# Fitting a nanobody to a Kangiella Mth938-like protein

How can a binder cover greasy side chains without stranding the charged and polar groups between them? This site on an Mth938-like domain-containing protein, from an unclassified Kangiella, mixes aromatic and aliphatic residues with glutamates and exposed backbone. The binder is a nanobody, and every structure and binding effect here comes from computation rather than measurement.

Target sequence: MNSYDNSKIIINGVSYSEPIAINGEKIITNSAIPAIKDMSIKDLKSLGFSDYEVVLLGTGNTLEFPDWELVEEAQCLGTPLEIMNTGAACRTFAILAGEGRKVLAILQP

Starting nanobody: EVQLVESGGGLVQAGESLRLSCAASGSLSGFRLAGWYRQPPGKQREGVAAIMRFGYRMYAESVKGRFAISKANAKNTVYLQMNSLRPEDTAVYYCKVIMGKTKYWGQGTQVTVSS

Structure prediction before any mutation:
């Protein structure tokens, strides 16, 4: 069960207070995920952006937003990027992954 | 293959409101981003407001709290509600939609705000 509560991301009973990425199989742990305002197209590509049907970016509950140009550039990479708060991202991920779709969720606490 | 036609522009007084419409010639199901951009006189085109397929909305700082973007799914139409207009909002406003990897632009509609 994946959830978001009190700025913590909970994946299979384990709590994370730092940004993480998940797909339908595992937590991706071999890359540092920057804060939302510092995220670049290179960061998205390093997470295998193009390998998925959709990529979800959970923004936490902060006022920081992705750069306008990042959002536009990402839409043209061949995989749609969708942005929402982290709780919504966890719920949307569960639905899409449960349907067997190849989804990546990049989650900010 | 998608044609975008803007309407709703015109001349208004500062403080008044306008609603811009962008009608698409075909279905916008599968859009990745729909938005409004503007080109003020003598300046480069800049982003104003955009909406993504799952409902995320973003706004230029200069219009935040005054402008609202929406989309009518059944009508394949994107709207920009512009409240509390200022002379510096004067520009040609363009609709943009991203479908797949392709960007589509309208021809623009003039908005002029007089003091």

Numbering runs sequentially along each chain, without an antibody scheme. Each round alters the current lead, initially the starting nanobody.

## Round 1: arginine 32 to threonine

What verdict describes the predicted effect of swapping arginine 32 to threonine? Decline, so the swap is dropped.

In the binder's CDR1 loop, Arg32 hydrogen-bonds to the backbone of target Gln75 and Gly78 and rests against both, along with Pro80. Threonine still touches Gln75 and Pro80 but makes neither bond. Its short, branched side chain may fit poorly, though the lost bonds need not be the cause.

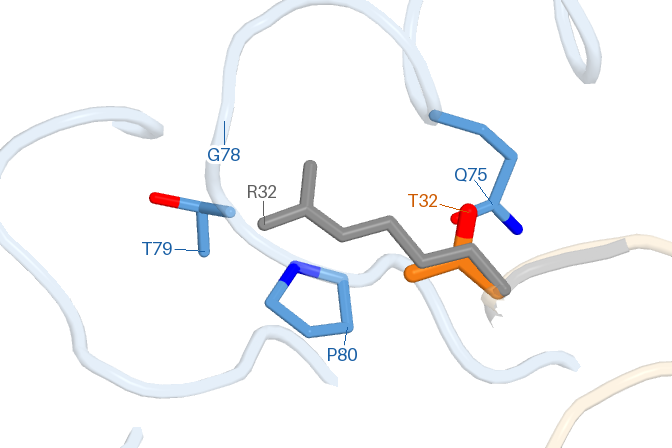
Arginine 32 to threonine, with the old side chain gray, the new one orange, and target Gln75, Gly78 and Pro80 blue. Only one of the repeated predictions is pictured each time, with dashes for its possible hydrogen bonds; the discussion ignores those that don't recur across predictions.

## Round 2: alanine 50 to phenylalanine

Where does alanine 50 to phenylalanine land relative to the current lead? On par in the prediction, and alanine stays.

Ala50, in CDR2, lies against target Trp68. The ring also reaches target Val71, while binder Met58 trades Val71 for target Pro66. Contact seems to be redistributed with little net benefit.

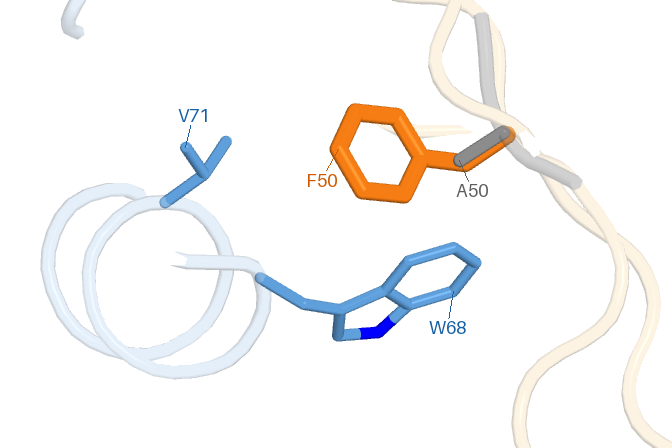
Alanine 50 to phenylalanine, beside target Trp68 and Val71.

## Round 3: arginine 32 to lysine, isoleucine 98 to leucine

True or false: arginine 32 to lysine with isoleucine 98 to leucine would impair recognition? True, and severely, according to the prediction. Neither is kept.

The lead's Arg32 and its CDR3 residue Ile98 meet the end of a target helix, with Ile98 covering Gln75 and Cys76. The variant cannot be placed reliably, so contacts cannot explain why these conservative swaps cost so much.

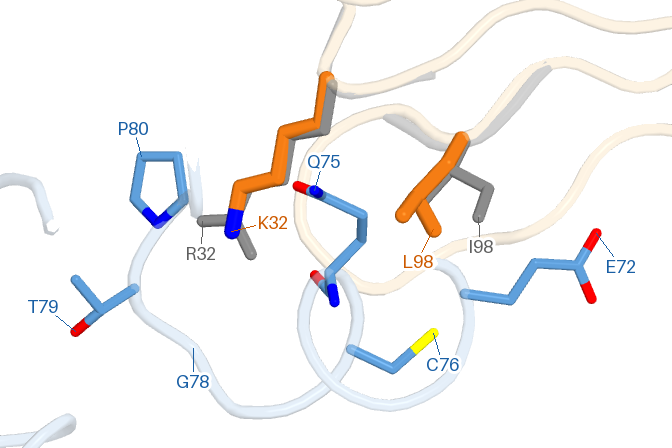
Arginine 32 to lysine and isoleucine 98 to leucine, overlaid on the earlier pose near target Gln75, Cys76 and Gly78.

## Round 4: leucine 33 to phenylalanine, arginine 53 to tryptophan

Does leucine 33 to phenylalanine with arginine 53 to tryptophan improve, impair or maintain binding? It is predicted to impair it greatly, and the lead stands.

Binder Phe33 keeps target Gln75 and adds Val71. Where Arg53 only grazes target Glu82, Trp53 meets Pro80 and Glu82 and forms a backbone hydrogen bond to the latter. However, binder Arg32, Met52 and Ile98 lose packing against target Gln75, Ile83 and Cys76, respectively. The added bulk may unseat them.

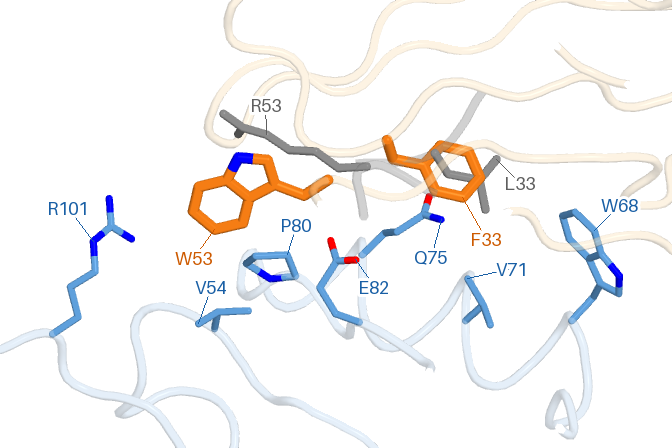
Leucine 33 to phenylalanine and arginine 53 to tryptophan, with target Val71, Gln75, Pro80 and Glu82.

## Round 5: arginine 32 to leucine, lysine 103 to tyrosine

What does arginine 32 to leucine with lysine 103 to tyrosine do to predicted affinity? Lowers it sharply, so both are discarded.

A leucine side chain cannot reproduce Arg32's hydrogen bonds, and tyrosine replaces a CDR3 lysine that leans on target Cys76. With no dependable bound structure, the cause stays open.

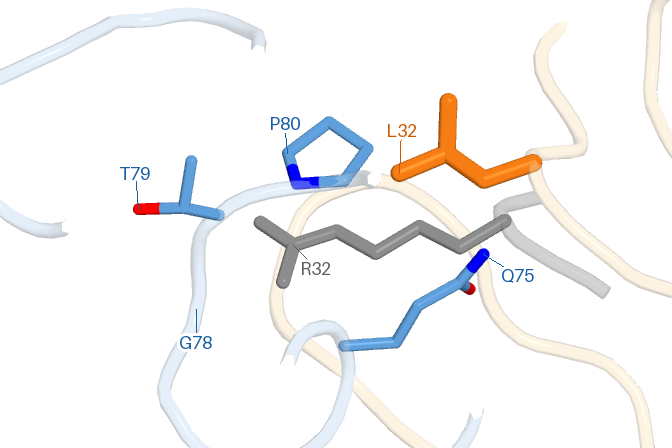
Arginine 32 to leucine, near target Gln75, Gly78 and Pro80.

## Round 6: phenylalanine 54 to tyrosine

In your opinion, does phenylalanine 54 to tyrosine push affinity up or down? Down, as modelled, and phenylalanine stays.

Both rings at this CDR2 position lie against target Glu82 and Met84, but the tyrosine variant loses a backbone hydrogen bond to Glu82. Accommodating the hydroxyl may shift the loop.

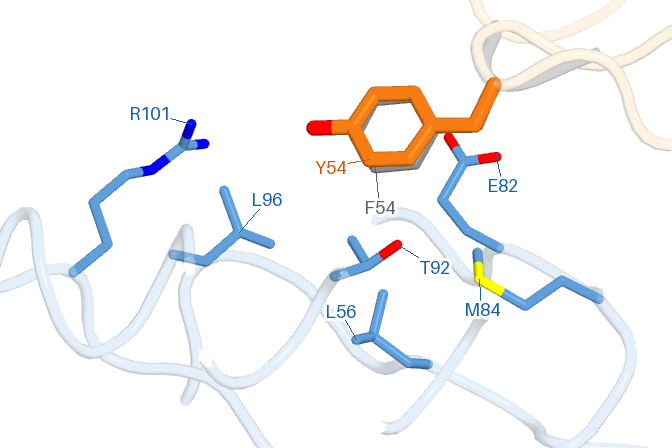
Phenylalanine 54 to tyrosine, among target Glu82, Met84, Thr92 and Leu96.

## Round 7: methionine 52 to tryptophan, methionine 58 to phenylalanine

What follows from methionine 52 to tryptophan with methionine 58 to phenylalanine? Decline, predicted to be steep. The lead is unchanged.

In CDR2, Met52 covers target Val71 and Ile83, while Met58 covers target Trp68 and Val71. Rigid rings may not fit where flexible chains do, but the variant gives no trustworthy pose to check.

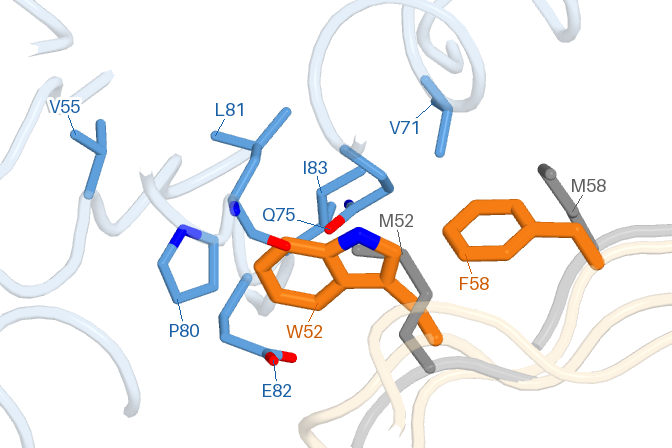
Methionine 52 to tryptophan and methionine 58 to phenylalanine, overlaid on the earlier pose near target Val71 and Ile83.

## Round 8: phenylalanine 31 to methionine, arginine 53 to leucine

Where does phenylalanine 31 to methionine with arginine 53 to leucine land against the current lead? Below it in predicted binding, so neither carries forward.

Binder position 31 makes no lasting contact either way. Leu53 gains a backbone hydrogen bond to target Glu82, while neighboring binder residues trade contacts with target Val71 and Ile83 for Phe65 and Met84. These mixed changes do not explain the decline.

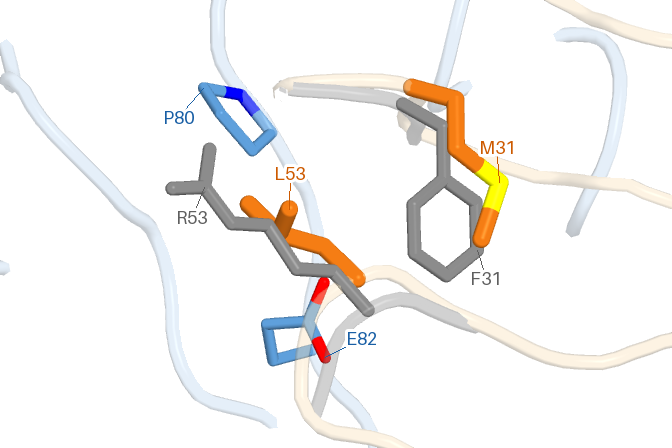
Arginine 53 to leucine and phenylalanine 31 to methionine, with target Pro80 and Glu82.

## Round 9: arginine 57 to alanine, tyrosine 59 to glycine

True or false: arginine 57 to alanine with tyrosine 59 to glycine would impair recognition? False; recognition is predicted to improve, and this becomes the current lead.

Arg57 has no stable contact, Ala57 merely brushes target Leu63 and Phe65, and position 59 skims target Trp68 before and after. Elsewhere in CDR2, Arg53 gains a backbone hydrogen bond to target Glu82, Phe54 reaches target Thr92, Met52 moves from target Val71 to Phe65, and Tyr56 leaves target Ile83. The loop may settle better, though neither swap can be credited alone.

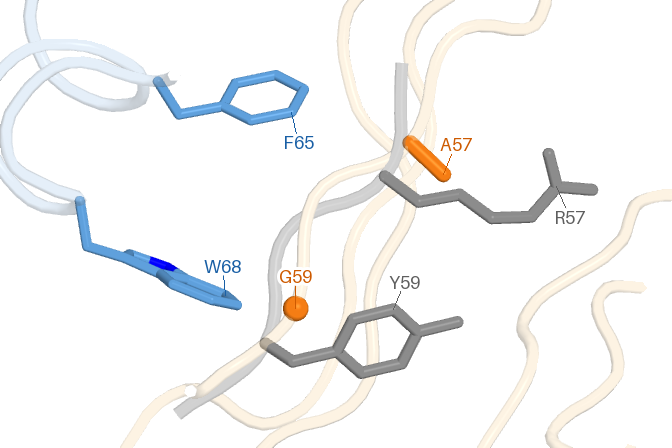
Arginine 57 to alanine and tyrosine 59 to glycine, near target Phe65 and Trp68.

## Round 10: methionine 58 to tryptophan, lysine 96 to tyrosine

Would methionine 58 to tryptophan with lysine 96 to tyrosine improve, impair or maintain binding? The expectation is heavy impairment, and both are dropped.

Trp58 touches the same target residues as methionine: Phe65, Trp68 and Val71. In CDR3, Tyr96 replaces a salt bridge to target Glu72 with a hydrogen bond, and Lys103 leaves target Cys76 to take over the bridge. The newly gained contacts of binder Arg53 and Phe54 vanish, suggesting that CDR2 is displaced.

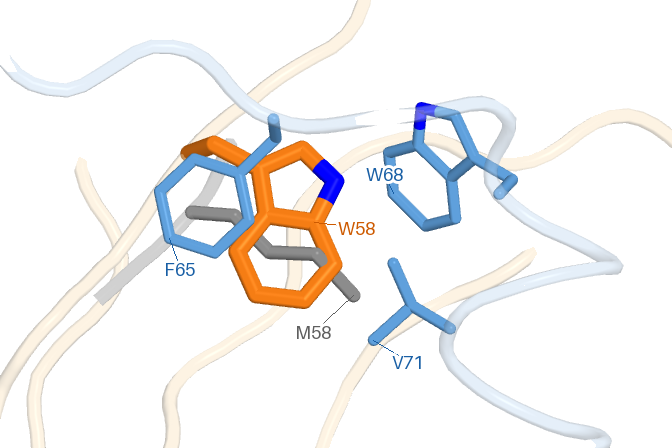
Methionine 58 to tryptophan, beside target Phe65, Trp68 and Val71.

## Round 11: alanine 50 to glycine, methionine 58 to tryptophan

What does alanine 50 to glycine with methionine 58 to tryptophan do to computed affinity? Lowers it greatly, so the lead holds.

Gly50 scarcely reaches target Trp68, position 58 loses target Val71, and the binder's framework Tyr37 stops packing against target Glu72. Two large declines now share Trp58, making it a suspect, although it is not tested alone.

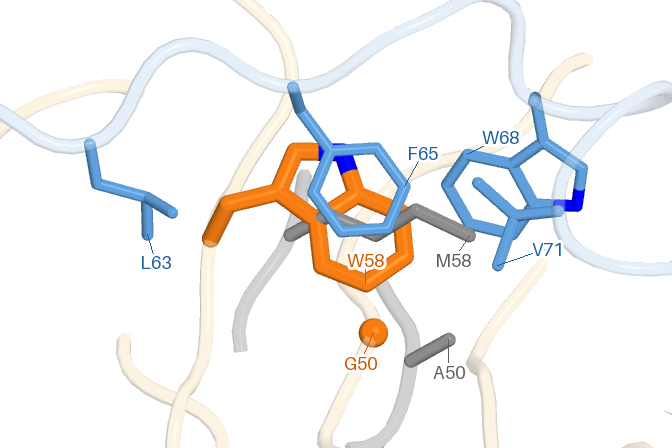
Methionine 58 to tryptophan and alanine 50 to glycine, with target Phe65, Trp68 and Val71.

## Round 12: lysine 96 to asparagine

Would you say lysine 96 to asparagine pushes affinity up or down? Neither direction, the prediction suggests, and lysine remains.

Asparagine gives up the salt bridge to target Glu72 and finds no replacement. The bridge may contribute little, perhaps because pairing charges barely repays the cost of stripping away their water.

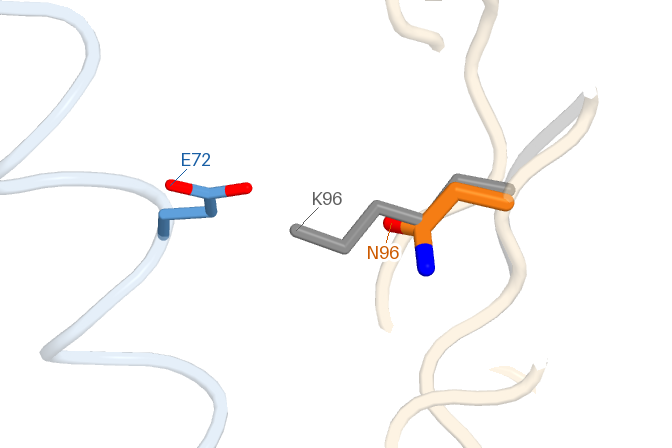
Lysine 96 to asparagine, with target Glu72.

## Round 13: arginine 32 to leucine, isoleucine 98 to histidine

Which word sums up the modelled effect of arginine 32 to leucine with isoleucine 98 to histidine? Decline, and both are set aside.

Leu32 touches target Gly78 and Pro80 without arginine's hydrogen bonds, and His98 keeps target Gln75 but loses Cys76. New contacts from binder Leu33 and Lys101, to target Val71 and Leu77 respectively, apparently do not compensate.

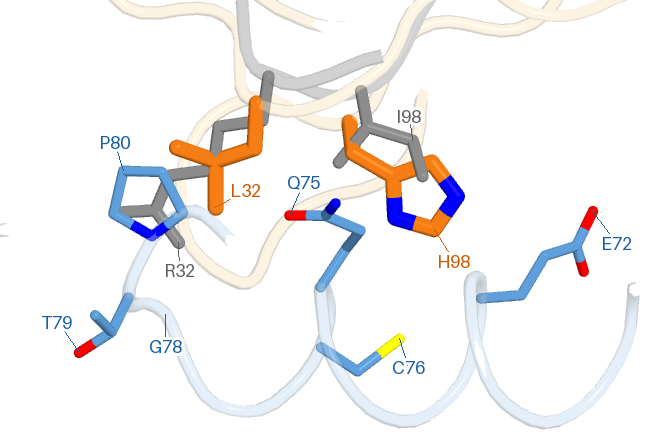
Arginine 32 to leucine and isoleucine 98 to histidine, near target Gln75, Cys76, Gly78 and Pro80.

## Round 14: alanine 50 to valine, phenylalanine 54 to tryptophan

Where does alanine 50 to valine with phenylalanine 54 to tryptophan stand against the current lead? Far below it in the prediction, so neither is adopted.

Ala50 meets target Trp68, and Phe54 now nestles among target Val54, Glu82, Thr92 and Leu96. Valine's branching or tryptophan's size could interfere, but the variant's placement is too uncertain to tell.

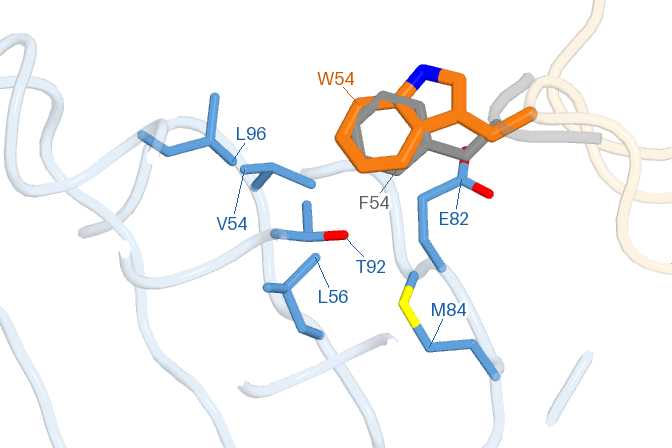
Phenylalanine 54 to tryptophan, among target Val54, Glu82, Thr92 and Leu96.

## Round 15: arginine 53 to valine, alanine 57 to methionine

True or false: arginine 53 to valine with alanine 57 to methionine would impair recognition? True, as computed, and the lead stays.

Val53 preserves the backbone hydrogen bond to target Glu82, and Met57, like alanine, only grazes target Leu63 and Phe65. Farther away, binder Tyr37 loses a hydrogen bond to target Trp68, while binder Lys103 gains a salt bridge to target Glu72. The contacts offer no clear cause.

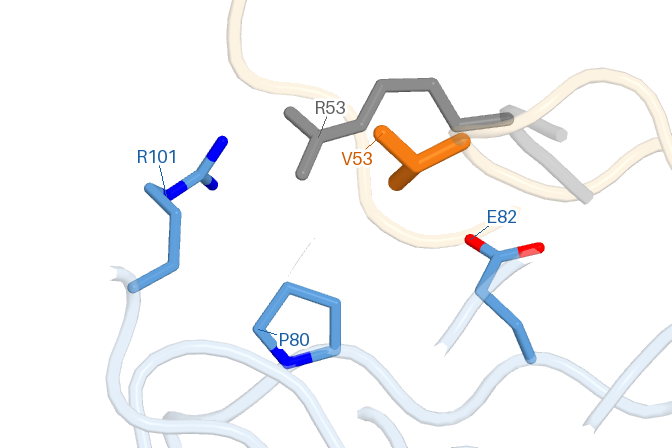
Arginine 53 to valine, near target Pro80, Glu82 and Arg101.

## Round 16: methionine 52 to leucine

Does methionine 52 to leucine improve, impair or maintain binding? It is predicted to improve it, and the variant becomes the current lead.

Leucine retains methionine's contacts with target Phe65, Glu82 and Ile83, and binder Tyr56 regains Ile83. This single swap earns the credit, plausibly because a less flexible hydrophobic chain fills the space while giving up less freedom.

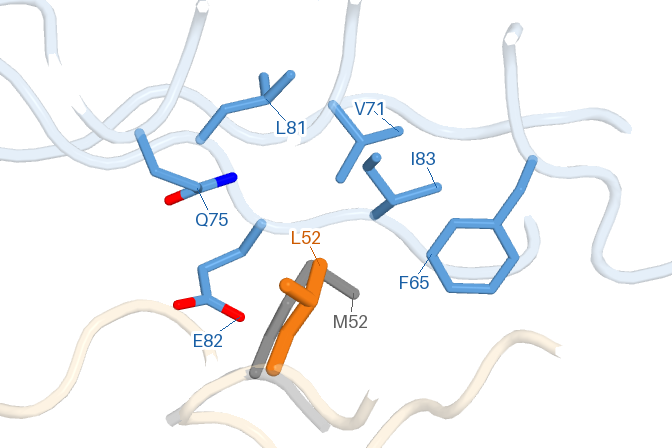
Methionine 52 to leucine, beside target Phe65, Glu82 and Ile83.

## Round 17: tyrosine 56 to serine, glycine 59 to tyrosine

What does tyrosine 56 to serine with glycine 59 to tyrosine do to predicted affinity? Raises it, and both enter the current lead.

Tyr56 lies against target Leu63, Ile83 and Met84. Serine keeps Leu63 and hydrogen-bonds to the backbone of Ile83, while binder Phe54 picks up Met84. The restored Tyr59 hardly touches target Trp68, just like glycine. The new bond to the target strand is a plausible explanation, but neither swap is isolated.

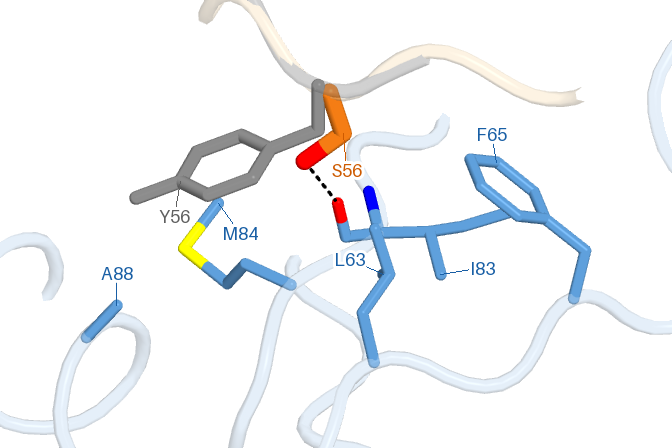
Tyrosine 56 to serine, with target Leu63, Ile83 and Met84.

## Round 18: leucine 33 to glutamine, lysine 96 to serine

Which way do you think leucine 33 to glutamine with lysine 96 to serine pushes affinity? Far down, by prediction, so both are rejected.

Leu33 presses against target Glu72 and Gln75, which glutamine only skims. Ser96 loses the Glu72 salt bridge, and binder Phe54 and Lys103 release target Met84 and Cys76, respectively. Since losing that bridge is tolerated in round 12, suspicion falls on position 33, without proof.

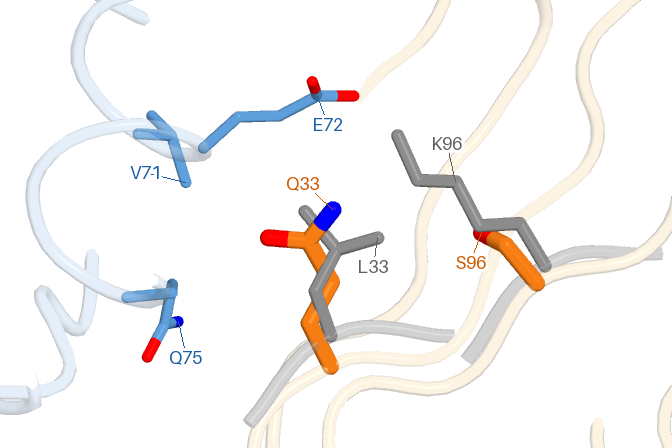
Leucine 33 to glutamine and lysine 96 to serine, near target Val71, Glu72 and Gln75.

## Round 19: arginine 32 to histidine, isoleucine 98 to asparagine

What is the predicted consequence of arginine 32 to histidine with isoleucine 98 to asparagine? None, roughly speaking, and the lead is retained.

His32 keeps only target Pro80, losing both hydrogen bonds, and Asn98 just brushes target Gln75. Binder Ser56 gains target Phe65, but other packing disappears. The contacts do not explain this tolerance, which cautions against calling Arg32's bonds essential.

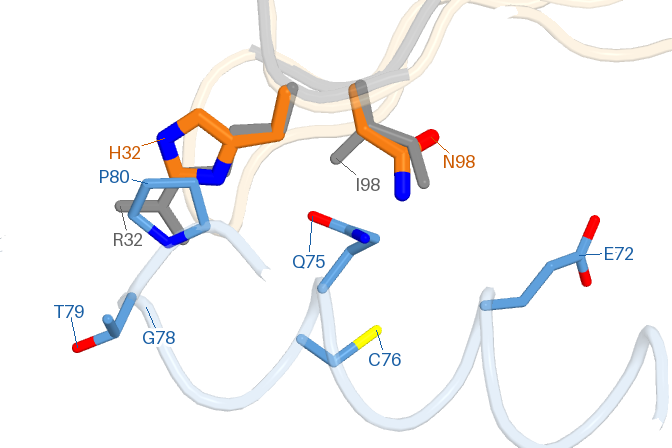
Arginine 32 to histidine and isoleucine 98 to asparagine, with target Gln75, Cys76, Gly78 and Pro80.

## The resulting design

The best design is that of round 17, predicted to bind far better than the start. It carries methionine 52 to leucine, tyrosine 56 to serine and arginine 57 to alanine, all in CDR2.

Final nanobody: EVQLVESGGGLVQAGESLRLSCAASGSLSGFRLAGWYRQPPGKQREGVAAILRFGSAMYAESVKGRFAISKANAKNTVYLQMNSLRPEDTAVYYCKVIMGKTKYWGQGTQVTVSS

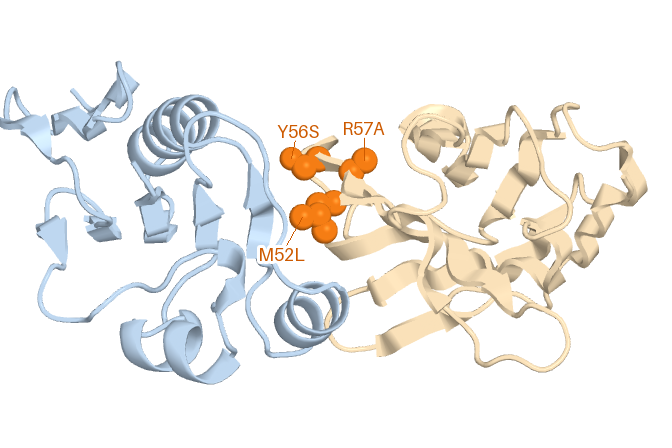
The final complex, with the target pale blue, the binder pale orange, and side chains that differ from the start as orange spheres.

## What this target wants

Along the target strand from Glu82 to Met84, the predictions favor a closely fitted CDR2: leucine at 52, phenylalanine at 54, and backbone hydrogen bonds from 53 and 54 to Glu82. Small residues at 56 and 57 accompany gains, though each arrives with a second swap.

Against the target helix from Trp68 to Cys76, the confidently modelled interface uses the binder's aliphatic Leu33 and Ile98, hydrogen-bonding Tyr37, and flexible Met58. Binder position 50 accepts alanine or phenylalanine, and the Lys96 salt bridge appears dispensable. Arginine is a sound choice at 32, although histidine paired with Asn98 does about as well.

The predictions disfavor threonine at 32 and tyrosine at 54. With less certainty, because the evidence comes from paired swaps, they also argue against leucine at 32, glutamine at 33, and tryptophan at 52, 53, 54 or 58.